Scientist: How does the starting antibody Fv sit on ribosomal protein uL10 from Natranaerobius thermophilus?

Target: MKKTRQEKERMVEELTEKLSQAESAVLVDYRGLDVAQMNELRRQLGDSNVDFKVVKNTLTSIAAENAGIDEINQYLEGPVGIAFGYDDPVVPAKILNDFSKENEELEFKAAILGESVVGEEKVKNLAKLPSREELLGKVAGTFQAPIAGFAGACQGIIRKFVYAVDAVRQEKEDAS

Starting design: VH: EVQLVQSGAEVKKPGASVKVSCKASGYTLTFGIMYWVRQAPGQGLEWIGEIVLARGRPNFNEKFKSRATLTVDTSTSTAYLELSSLRSEDTAVYYCARKLVNEYWGQGTLVTVSS VL: DIQMTQSPSSLSASVGDRVTITCKASQNIYKYLAWFQQKPGKAPKGLIYSATYLQSGVPSRFSGSGSGTDFTLTISSLQPEDFATYYCQQRYNGRSTFGQGTKVEIK

This is the structural model for those sequences.
């Protein structure tokens, strides 16, 4: 018996868990990045606790079904890497967007925000929203400590705002 | 081995509700899809709806959307289908099924709706 | 709703025959298709997931192929225990439908 069946099952279970637990997941095309560029990308993502995996599309499509986000399948063609954010929903997109400015080979494909799947244009807009750290920096510049509890509350508001902005844009697109 | 054990057969009058349970034995219902299918006598399989376990989000066949409720109690590893406003054509065997990678089915619950 | 058209609705075959059952989806469902076997009085049993992957414990004489709209279940050499009804199920976009079934009978 080849290890392939059991290994595929484990990989699907792992991907299902990551997709189910992530606050956001950003899909990118990494074609043309060399080893040094990929290592730097992984380092920058890792510094912000963003998990990055190069995935097999067939296994990812099964995991997406299990996580209730099978709409992502339209974006599962060619090489795909996924950046999983478990904390701040905007951080994966921000890091990838900043990286893409100096590494043109990296292209957005889509993002998953909770249970919603959004395309490239909306991912770029996600990257423009303030992160928790950016918000905390603005508050610290205006007010004295203690800031940590306030930043946590603001992060919750940012998550709701991100979802609301996406919903408004989706409604406008459907109406056009 | 994972087993899904369903509640026993039920006899109901038209207009009543029924709640069928489906208990997972051997592990908790954390990830994957739990779904419900029915089969009327001599007929094929009809999908009722599903719940995405990690999110608790149900999706329904339009036919059942106004009458069906799907829930999961993770503390008891039990899923429930509730079907209201029963009609005689709702007489069927009701199955639960769970998928993550492999698929497991309950033994079925006969629901008979007669006056 | 995505319609699944299964053919044939029934067939007669002998032990050792190669059996082919097809399903056609009314729209692209990628590889989100599963195949099931059901014997009288029993719950369905999963055979194939994601169009081509064999469920654990299913004999290798079963295979699935296809993507998009056209899918095939093949039994390479029919065994006595394979006389049953077979269903396809699409699982795309959080909603599912079954084909109407194919009864495989002894000739």
């Amino acid at each position: 018996m080849k290890k392939t069946r059991q290994e595929k099952e484990r990989m699907v279970e792992e991907l299902t868990e990551k997709l189910s637990q992530a606050e956001s997941a950003v899909l990118v095309d990494y074609r043309g990045l060399d080893v040094a560029q990929m290592n730097e990308l992984r380092r920058q993502l890792g510094d912000s606790n963003v998990d990055f995996k190069v995935v097999k599309n067939t296994l990812t499509s099964i995991a997406a079904e299990n996580a209730g986000i099978d709409e992502i399948n339209q974006y599962l063609e060619g090489p795909v890497g996924i950046a999983f954010g478990y904390d701040d929903p905007v951080v994966p997109a921000k890091i990838l967007n900043d990286f893409s400015k100096e590494n043109e080979e990296l292209e957005f494909k889509a993002a998953i925000l909770g249970e919603s799947v959004v395309g490239e244009e909306k991912v770029k807009n996600l990257a423009k929203l303030p992160s928790r750290e950016e918000l905390l920096g603005k508050v610290a510049g205006t007010f004295q400590a203690p800031i940590a509890g306030f930043a946590g509350a603001c992060q919750g508001i940012i998550r709701k705002f991100v979802y609301a902005v996406d919903a408004v844009r989706q409604e406008k697109e459907d109406a056009s | 081995e994972v087993q899904l054990v369903q509640s026993g057969a039920e006899v109901k009058k038209p207009g009543a509700s029924v709640k069928v349970s489906c208990k997972a034995s051997g592990y908790t219902l954390t990830f994957g899809i739990m779904y419900w299918v029915r089969q009327a006598p001599g007929q094929g399989l009809e999908w009722i709806g599903e719940i995405v376990l990690a999110r608790g989000r149900p999706n329904f066949n339009e036919k059942f959307k106004s009458r069906a409720t799907l829930t999961v109690d993770t503390s008891t590893s039990t899923a429930y289908l509730e079907l209201s406003s029963l009609r005689s054509e709702d007489t069927a065997v009701y199955y639960c099924a769970r998928k993550l990678v492999n698929e497991y089915w309950g033994q079925g619950t006969l629901v008979t709706v007669s006056s | 709703d995505i319609q699944m058209t299964q053919s044939p609705s029934s067939l007669s075959a002998s032990v050792g025959d190669r059996v082919t059952i097809t399903c056609k989806a009314s729209q692209n469902i990628y590889k989100y298709l599963a195949w099931f076997q059901q014997k009288p009085g029993k719950a369905p049993k999963g055979l194939i997931y994601s169009a081509t992957y064999l469920q654990s414990g299913v004999p290798s004489r079963f295979s699935g192929s296809g993507s998009g709209t056209d899918f095939t279940l093949t039994i390479s050499s029919l065994q006595p225990e394979d006389f049953a009804t077979y269903y396809c199920q699409q699982r795309y976009n959080g909603r599912s439908t079954f084909g109407q079934g194919t009864k495989v009978e002894i000739k």

Colleague: Structures and outcomes here are all computed by structure prediction, not measured. Numbering is sequential along each chain; H: marks heavy, L: light, and unprefixed residues are the target's. CDR-H3 lies across two helices, touching E9, V12, E13, T16, E65 and N66. CDR-H1 meets E17, S20 and Q21, CDR-H2 reaches the loops at G68 and E115, and the light chain covers I62, E65 and D70.

Scientist: What happens with H:F31A, H:G32A and H:R55H?

Colleague: Affinity is expected to fall sharply. H:F31 had rested against E17, S20 and Q21, H:G32 had grazed N66, and H:R55 had hydrogen-bonded to the backbone of L19, S20 and G114. No reliable binding mode emerges, perhaps because alanine lacks the ring's surface and histidine lacks arginine's reach.

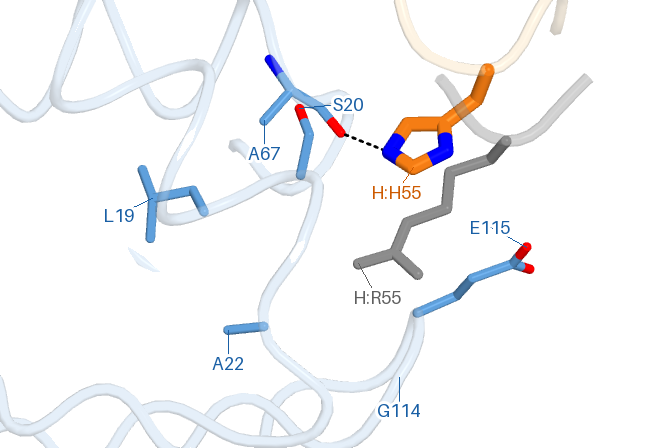
H:R55H near target L19, S20 and G114, with the old side chain gray, the new one orange and target residues blue. In every panel, a dashed line is a polar contact in that particular model; the text counts only contacts that most of the models share.

Scientist: And H:R57K with L:G94R?

Colleague: This pair is expected to enhance affinity, and becomes the working design. Lysine in CDR-H2 keeps the salt bridge to E115 but drops a hydrogen bond to the G68 backbone. In CDR-L3, arginine lies against G68, where glycine had only brushed D70. Added contact and positive charge on an acidic surface may explain the gain.

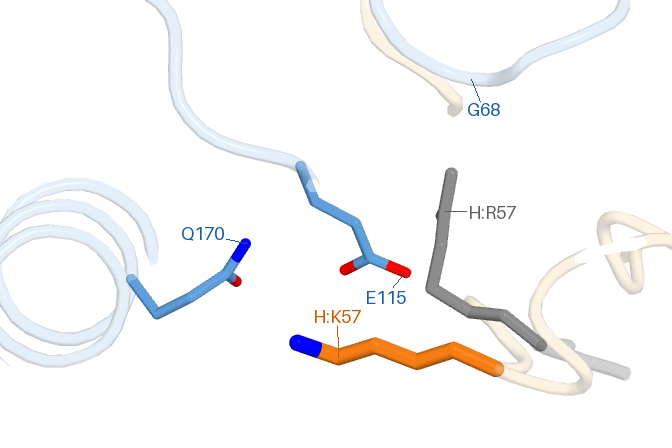
H:R57K beside target G68 and E115.

Scientist: What about H:F31L, H:A54V, L:Y92S and L:N93E?

Colleague: They are expected to reduce affinity greatly. Leucine keeps only E17 of the ring's partners, serine loosens the contact with D70, and H:N102 loses its hydrogen bond to E9. Valine's closer fit against S20 apparently cannot compensate. Glutamate retains the backbone hydrogen bond to D70, but its charge may be unwelcome there.

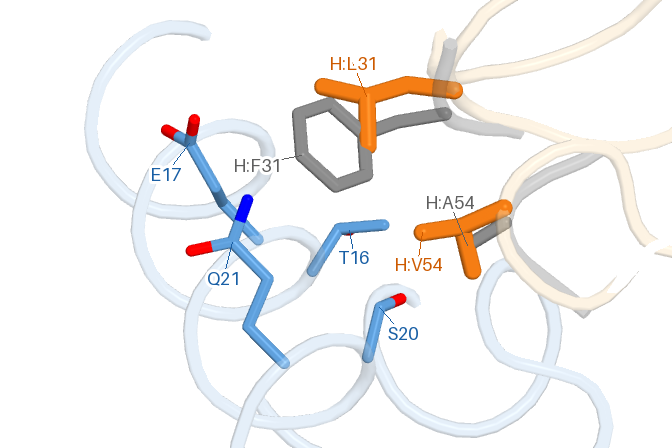
H:F31L and H:A54V near target E17, S20 and Q21.

Scientist: How do H:A54P, H:P58A, H:L100S and L:L54W fare?

Colleague: Enhanced affinity is expected, so all four join the working design. Proline sits against S20 and Q21, where alanine hardly reached S20. The backbone of H:T30 now hydrogen-bonds to Q21, and H:F31 shifts toward E13 and T16. Serine gives up most of leucine's contact with E13, T16 and N66, possibly making room for that ring. Tryptophan loses a backbone hydrogen bond to R5, and H:A58 stays off the target. No single substitution can take the credit.

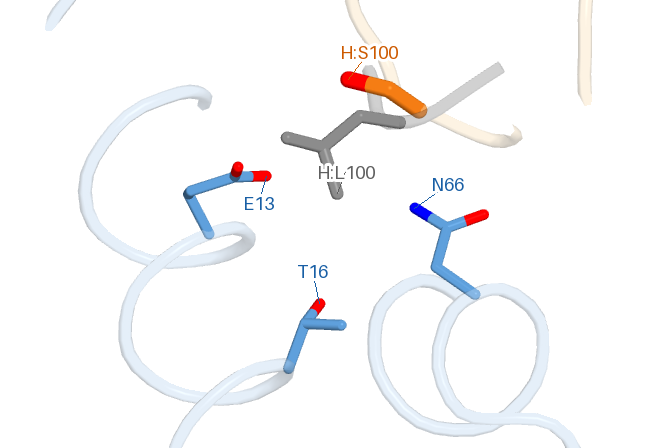
H:L100S near target E13, T16 and N66.

Scientist: Suppose we add H:G32L, H:V101A, L:Y32R and L:Y53D?

Colleague: That is expected to reduce affinity severely, and the model cannot place the antibody with confidence. Previously, the H:G32 backbone bonded to S20, H:V101 touched E9 and V12, L:Y32 met E65 and N73, and L:Y53 covered I62. Crowding at the glycine site or lost nonpolar contact could be responsible, but the causes cannot be separated.

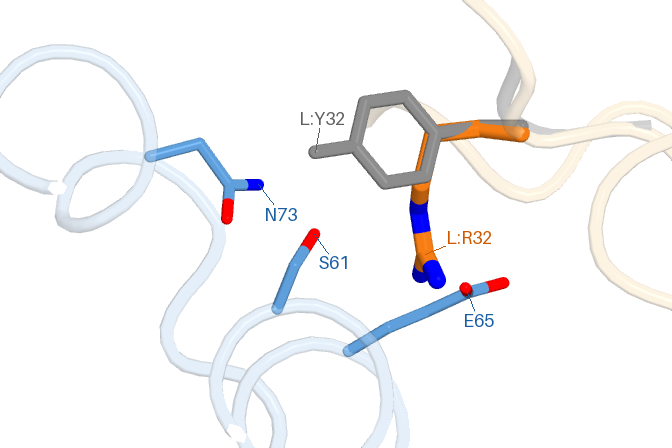
L:Y32R laid onto the earlier design's pose, near target S61, E65 and N73.

Scientist: What do H:R98I, L:R91K and L:R94K do?

Colleague: A large reduction in affinity is expected. Isoleucine abandons the CDR-H3 salt bridge to E13. The lysines do find partners: L:K91 leans on E65, and L:K94 trades a hydrogen bond to the G68 backbone for salt bridges with D70 and E115. That makes the lost E13 pairing a plausible cause.

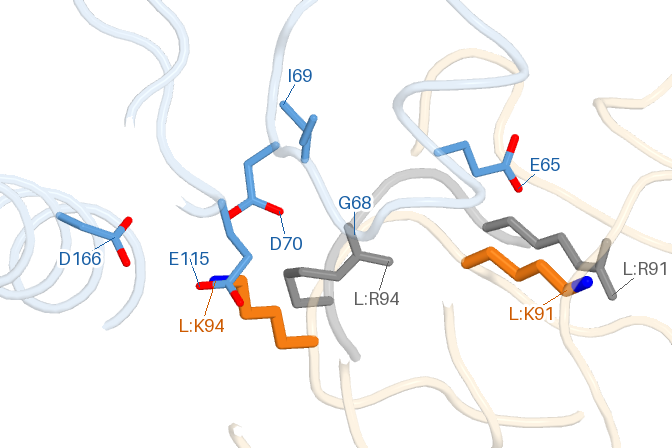
L:R94K and L:R91K near target E65, G68, D70 and E115.

Scientist: And H:T30S, H:L53F and H:V101I?

Colleague: These are expected to reduce affinity. Serine loses the backbone hydrogen bond to Q21, while the larger side chains find nothing new: phenylalanine still just skims S20, and isoleucine still touches E9 and V12. L:Y49 gains contacts with E65 and N66, but H:K99 loses its E65 salt bridge. The loosened hold on Q21 may contribute.

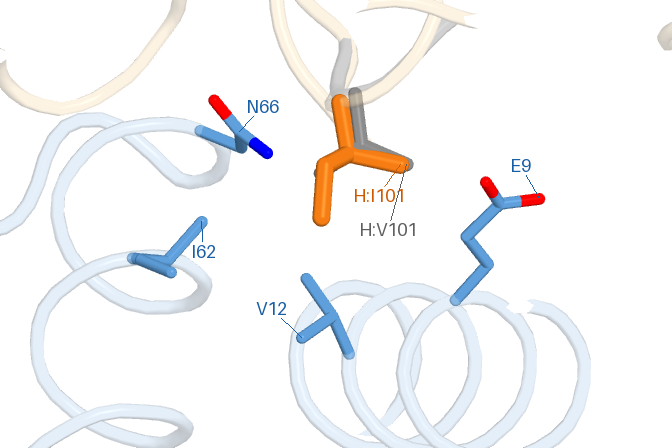
H:V101I near target E9 and V12.

Scientist: How about L:Y53W, L:S56G and L:N93G?

Colleague: Affinity is expected to stay about level, so they are not kept. Tryptophan in CDR-L2 spreads from I62 onto K8 and L59, L:G93 gains a backbone hydrogen bond to D70, and L:G56 remains peripheral. Meanwhile H:K99 lets go of E65, so gains and losses may cancel.

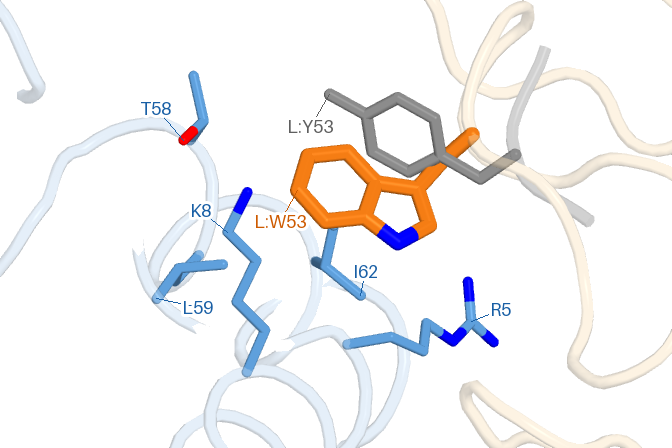
L:Y53W near target K8, L59 and I62.

Scientist: What comes of H:G32N, H:K99L and L:N93K?

Colleague: They are expected to reduce affinity drastically, and no dependable pose is found. Leucine removes the charge with which H:K99 paired with E65, while L:N93 had no stable contact to lose. Every design replacing H:G32 has fared this way, suggesting little room beside S20, though other substitutions always came along.

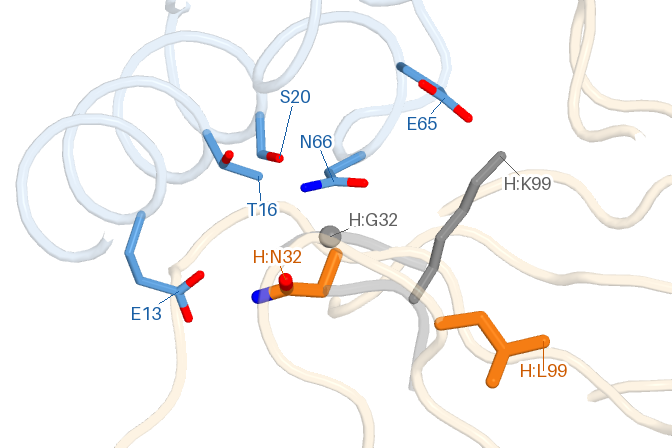
H:G32N and H:K99L laid onto the earlier design's pose, near target S20, E65 and N66.

Scientist: And H:R98H with L:R95Y?

Colleague: Reduced affinity is expected. Histidine, shorter and mostly neutral, loses the E13 salt bridge, as isoleucine did. H:F31 slides back toward S20 and Q21, and H:T30 loses its bond to Q21. Neither L:R95 nor its replacement holds a steady contact, which points toward H:R98 as the important residue.

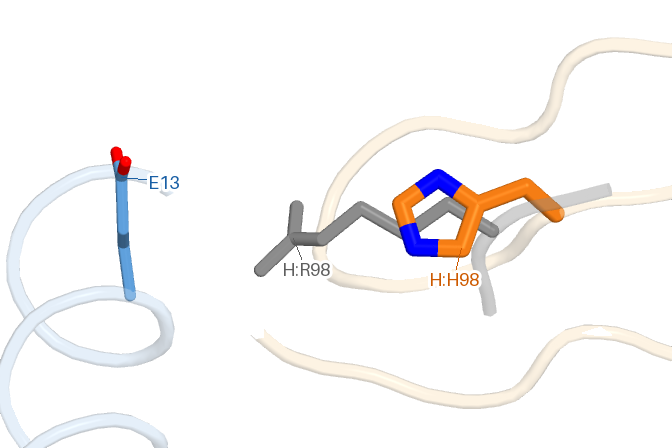
H:R98H beside target E13.

Scientist: What about L:Y92R with L:R94Y?

Colleague: Little change in affinity is expected, and the working design stands. L:R92 only grazes D70, like the tyrosine before it. L:Y94 swaps the bond to the G68 backbone for one to D174, while H:K99 loses its E65 salt bridge. One hydrogen bond may substitute for the other, or the new arginine may offset the lost charge.

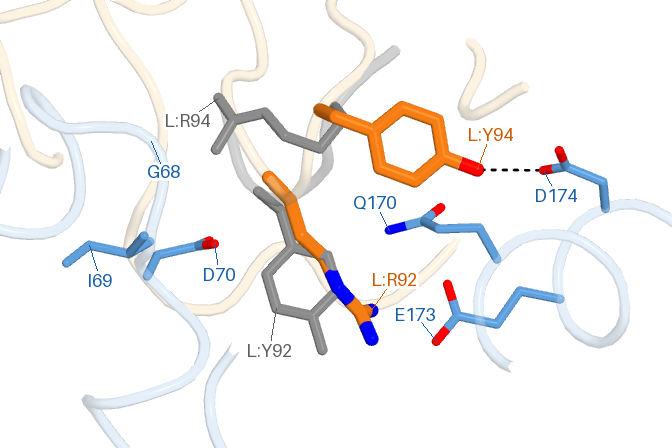
L:R94Y and L:Y92R near target G68, D70 and D174.

Scientist: How does the design with H:F31P, H:P54I, H:G56S and L:S50A do?

Colleague: Its affinity is expected to drop steeply, with no trustworthy placement. It removes the ring lying on E13, T16 and E17, the proline against S20 and Q21, and the hydroxyl bonding to E65; H:G56 had no lasting contact. Moving a proline between loops may also reshape both.

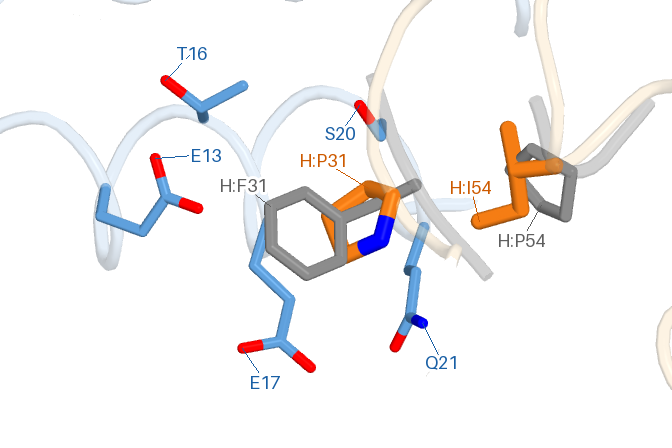
H:F31P and H:P54I laid onto the earlier design's pose, near target T16, E17, S20 and Q21.

Scientist: And H:K57R, L:Y32R and L:N93G?

Colleague: Together they are expected to enhance affinity, giving a new working design. Restored H:R57 bonds to the G68 backbone and salt-bridges E115. In CDR-L1, where tyrosine touched E65 and bonded to N73, arginine hydrogen-bonds to S61 and N73 and salt-bridges both E65 and D70. That network probably helps offset H:K99 losing its E65 salt bridge. L:G93 makes no steady contact. L:Y32R's earlier poor showing therefore seems to reflect its companions.

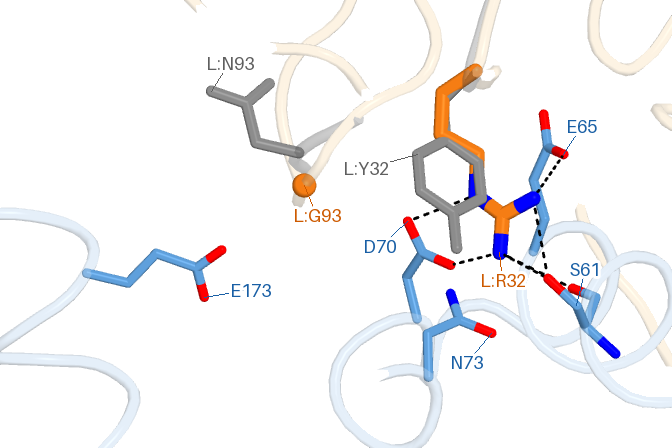
L:Y32R and L:N93G near target S61, E65, D70 and N73.

Scientist: What happens with H:P54W, H:V101T, L:R91S and L:Y92E?

Colleague: Greatly reduced affinity is expected. Tryptophan reaches beyond S20 to A67 and I69, but the antibody shifts, losing hydrogen bonds from H:T30 to Q21, H:G32 to S20 and H:R55 to A22. Threonine keeps valine's partners, serine bonds to E65, and glutamate finds none. The bulky ring may displace the loops, and the light chain's more negative charge may hurt too.

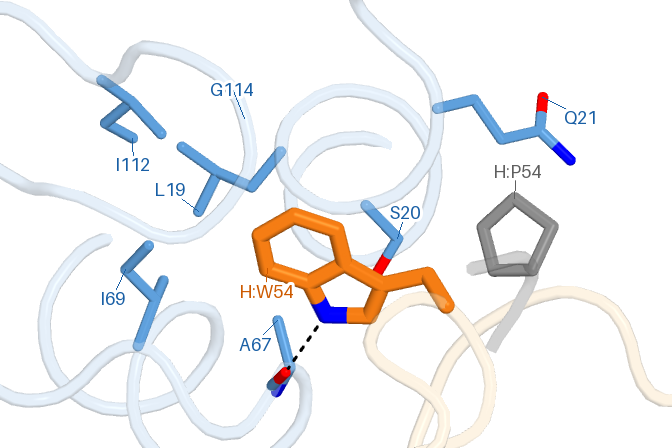
H:P54W near target S20, A67 and I69.

Scientist: And H:P54N with L:R94N?

Colleague: This is expected to reduce affinity. H:N54 bonds to the S20 backbone, but H:T30 and H:G32 again lose their hydrogen bonds. L:R94 had by now settled into salt bridges with E71, D166 and E173 and a hydrogen bond to Q170, despite nearby R169; asparagine merely touches E173. Either loss could matter.

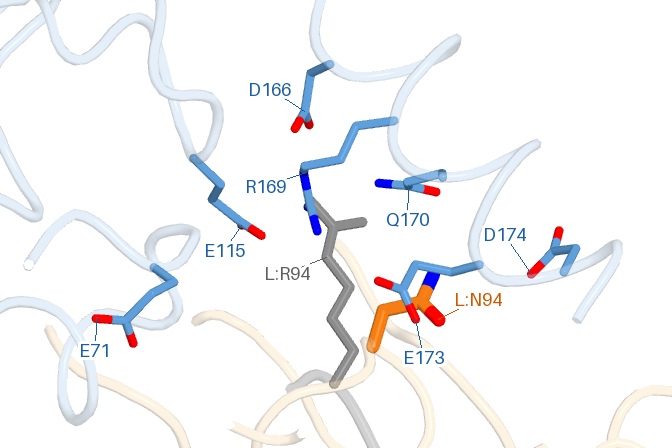
L:R94N near target E71, D166, Q170 and E173.

Scientist: Which design comes out best?

Colleague: The one carrying H:A54P, H:P58A, H:L100S, L:Y32R, L:L54W, L:N93G and L:G94R, with H:R57 restored. Its interface is confidently modelled, and its expected affinity is far above the starting design's.

Final design: VH: EVQLVQSGAEVKKPGASVKVSCKASGYTLTFGIMYWVRQAPGQGLEWIGEIVLPRGRANFNEKFKSRATLTVDTSTSTAYLELSSLRSEDTAVYYCARKSVNEYWGQGTLVTVSS VL: DIQMTQSPSSLSASVGDRVTITCKASQNIYKRLAWFQQKPGKAPKGLIYSATYWQSGVPSRFSGSGSGTDFTLTISSLQPEDFATYYCQQRYGRRSTFGQGTKVEIK

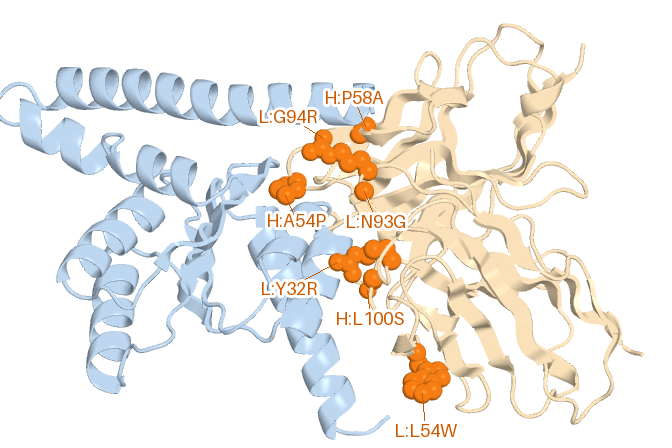
The final complex, with the target pale blue, the binder pale orange and side chains that differ from the start as orange spheres.

Scientist: So what does this target want from a binder?

Colleague: The predictions favor long, positively charged side chains facing its acidic patches: H:R98 at E13, H:R55 at E23, H:R57 at E115, L:R32 at E65 and D70, and L:R94 near E71, D166 and E173, although tyrosine there was tolerated in one pairing. H:K99 stays against E65 and N66, but its salt bridge appears dispensable.

Around T16 to Q21 they favor shape: aromatic H:F31, tiny H:G32 and compact H:P54, with backbone hydrogen bonds to S20 and Q21. H:V101 supplies a small nonpolar contact at V12. The predictions argue against shrinking H:F31, enlarging H:G32 or H:P54, neutralizing H:R98, or adding acidic residues to the light-chain loops, though every substitution was judged in combination.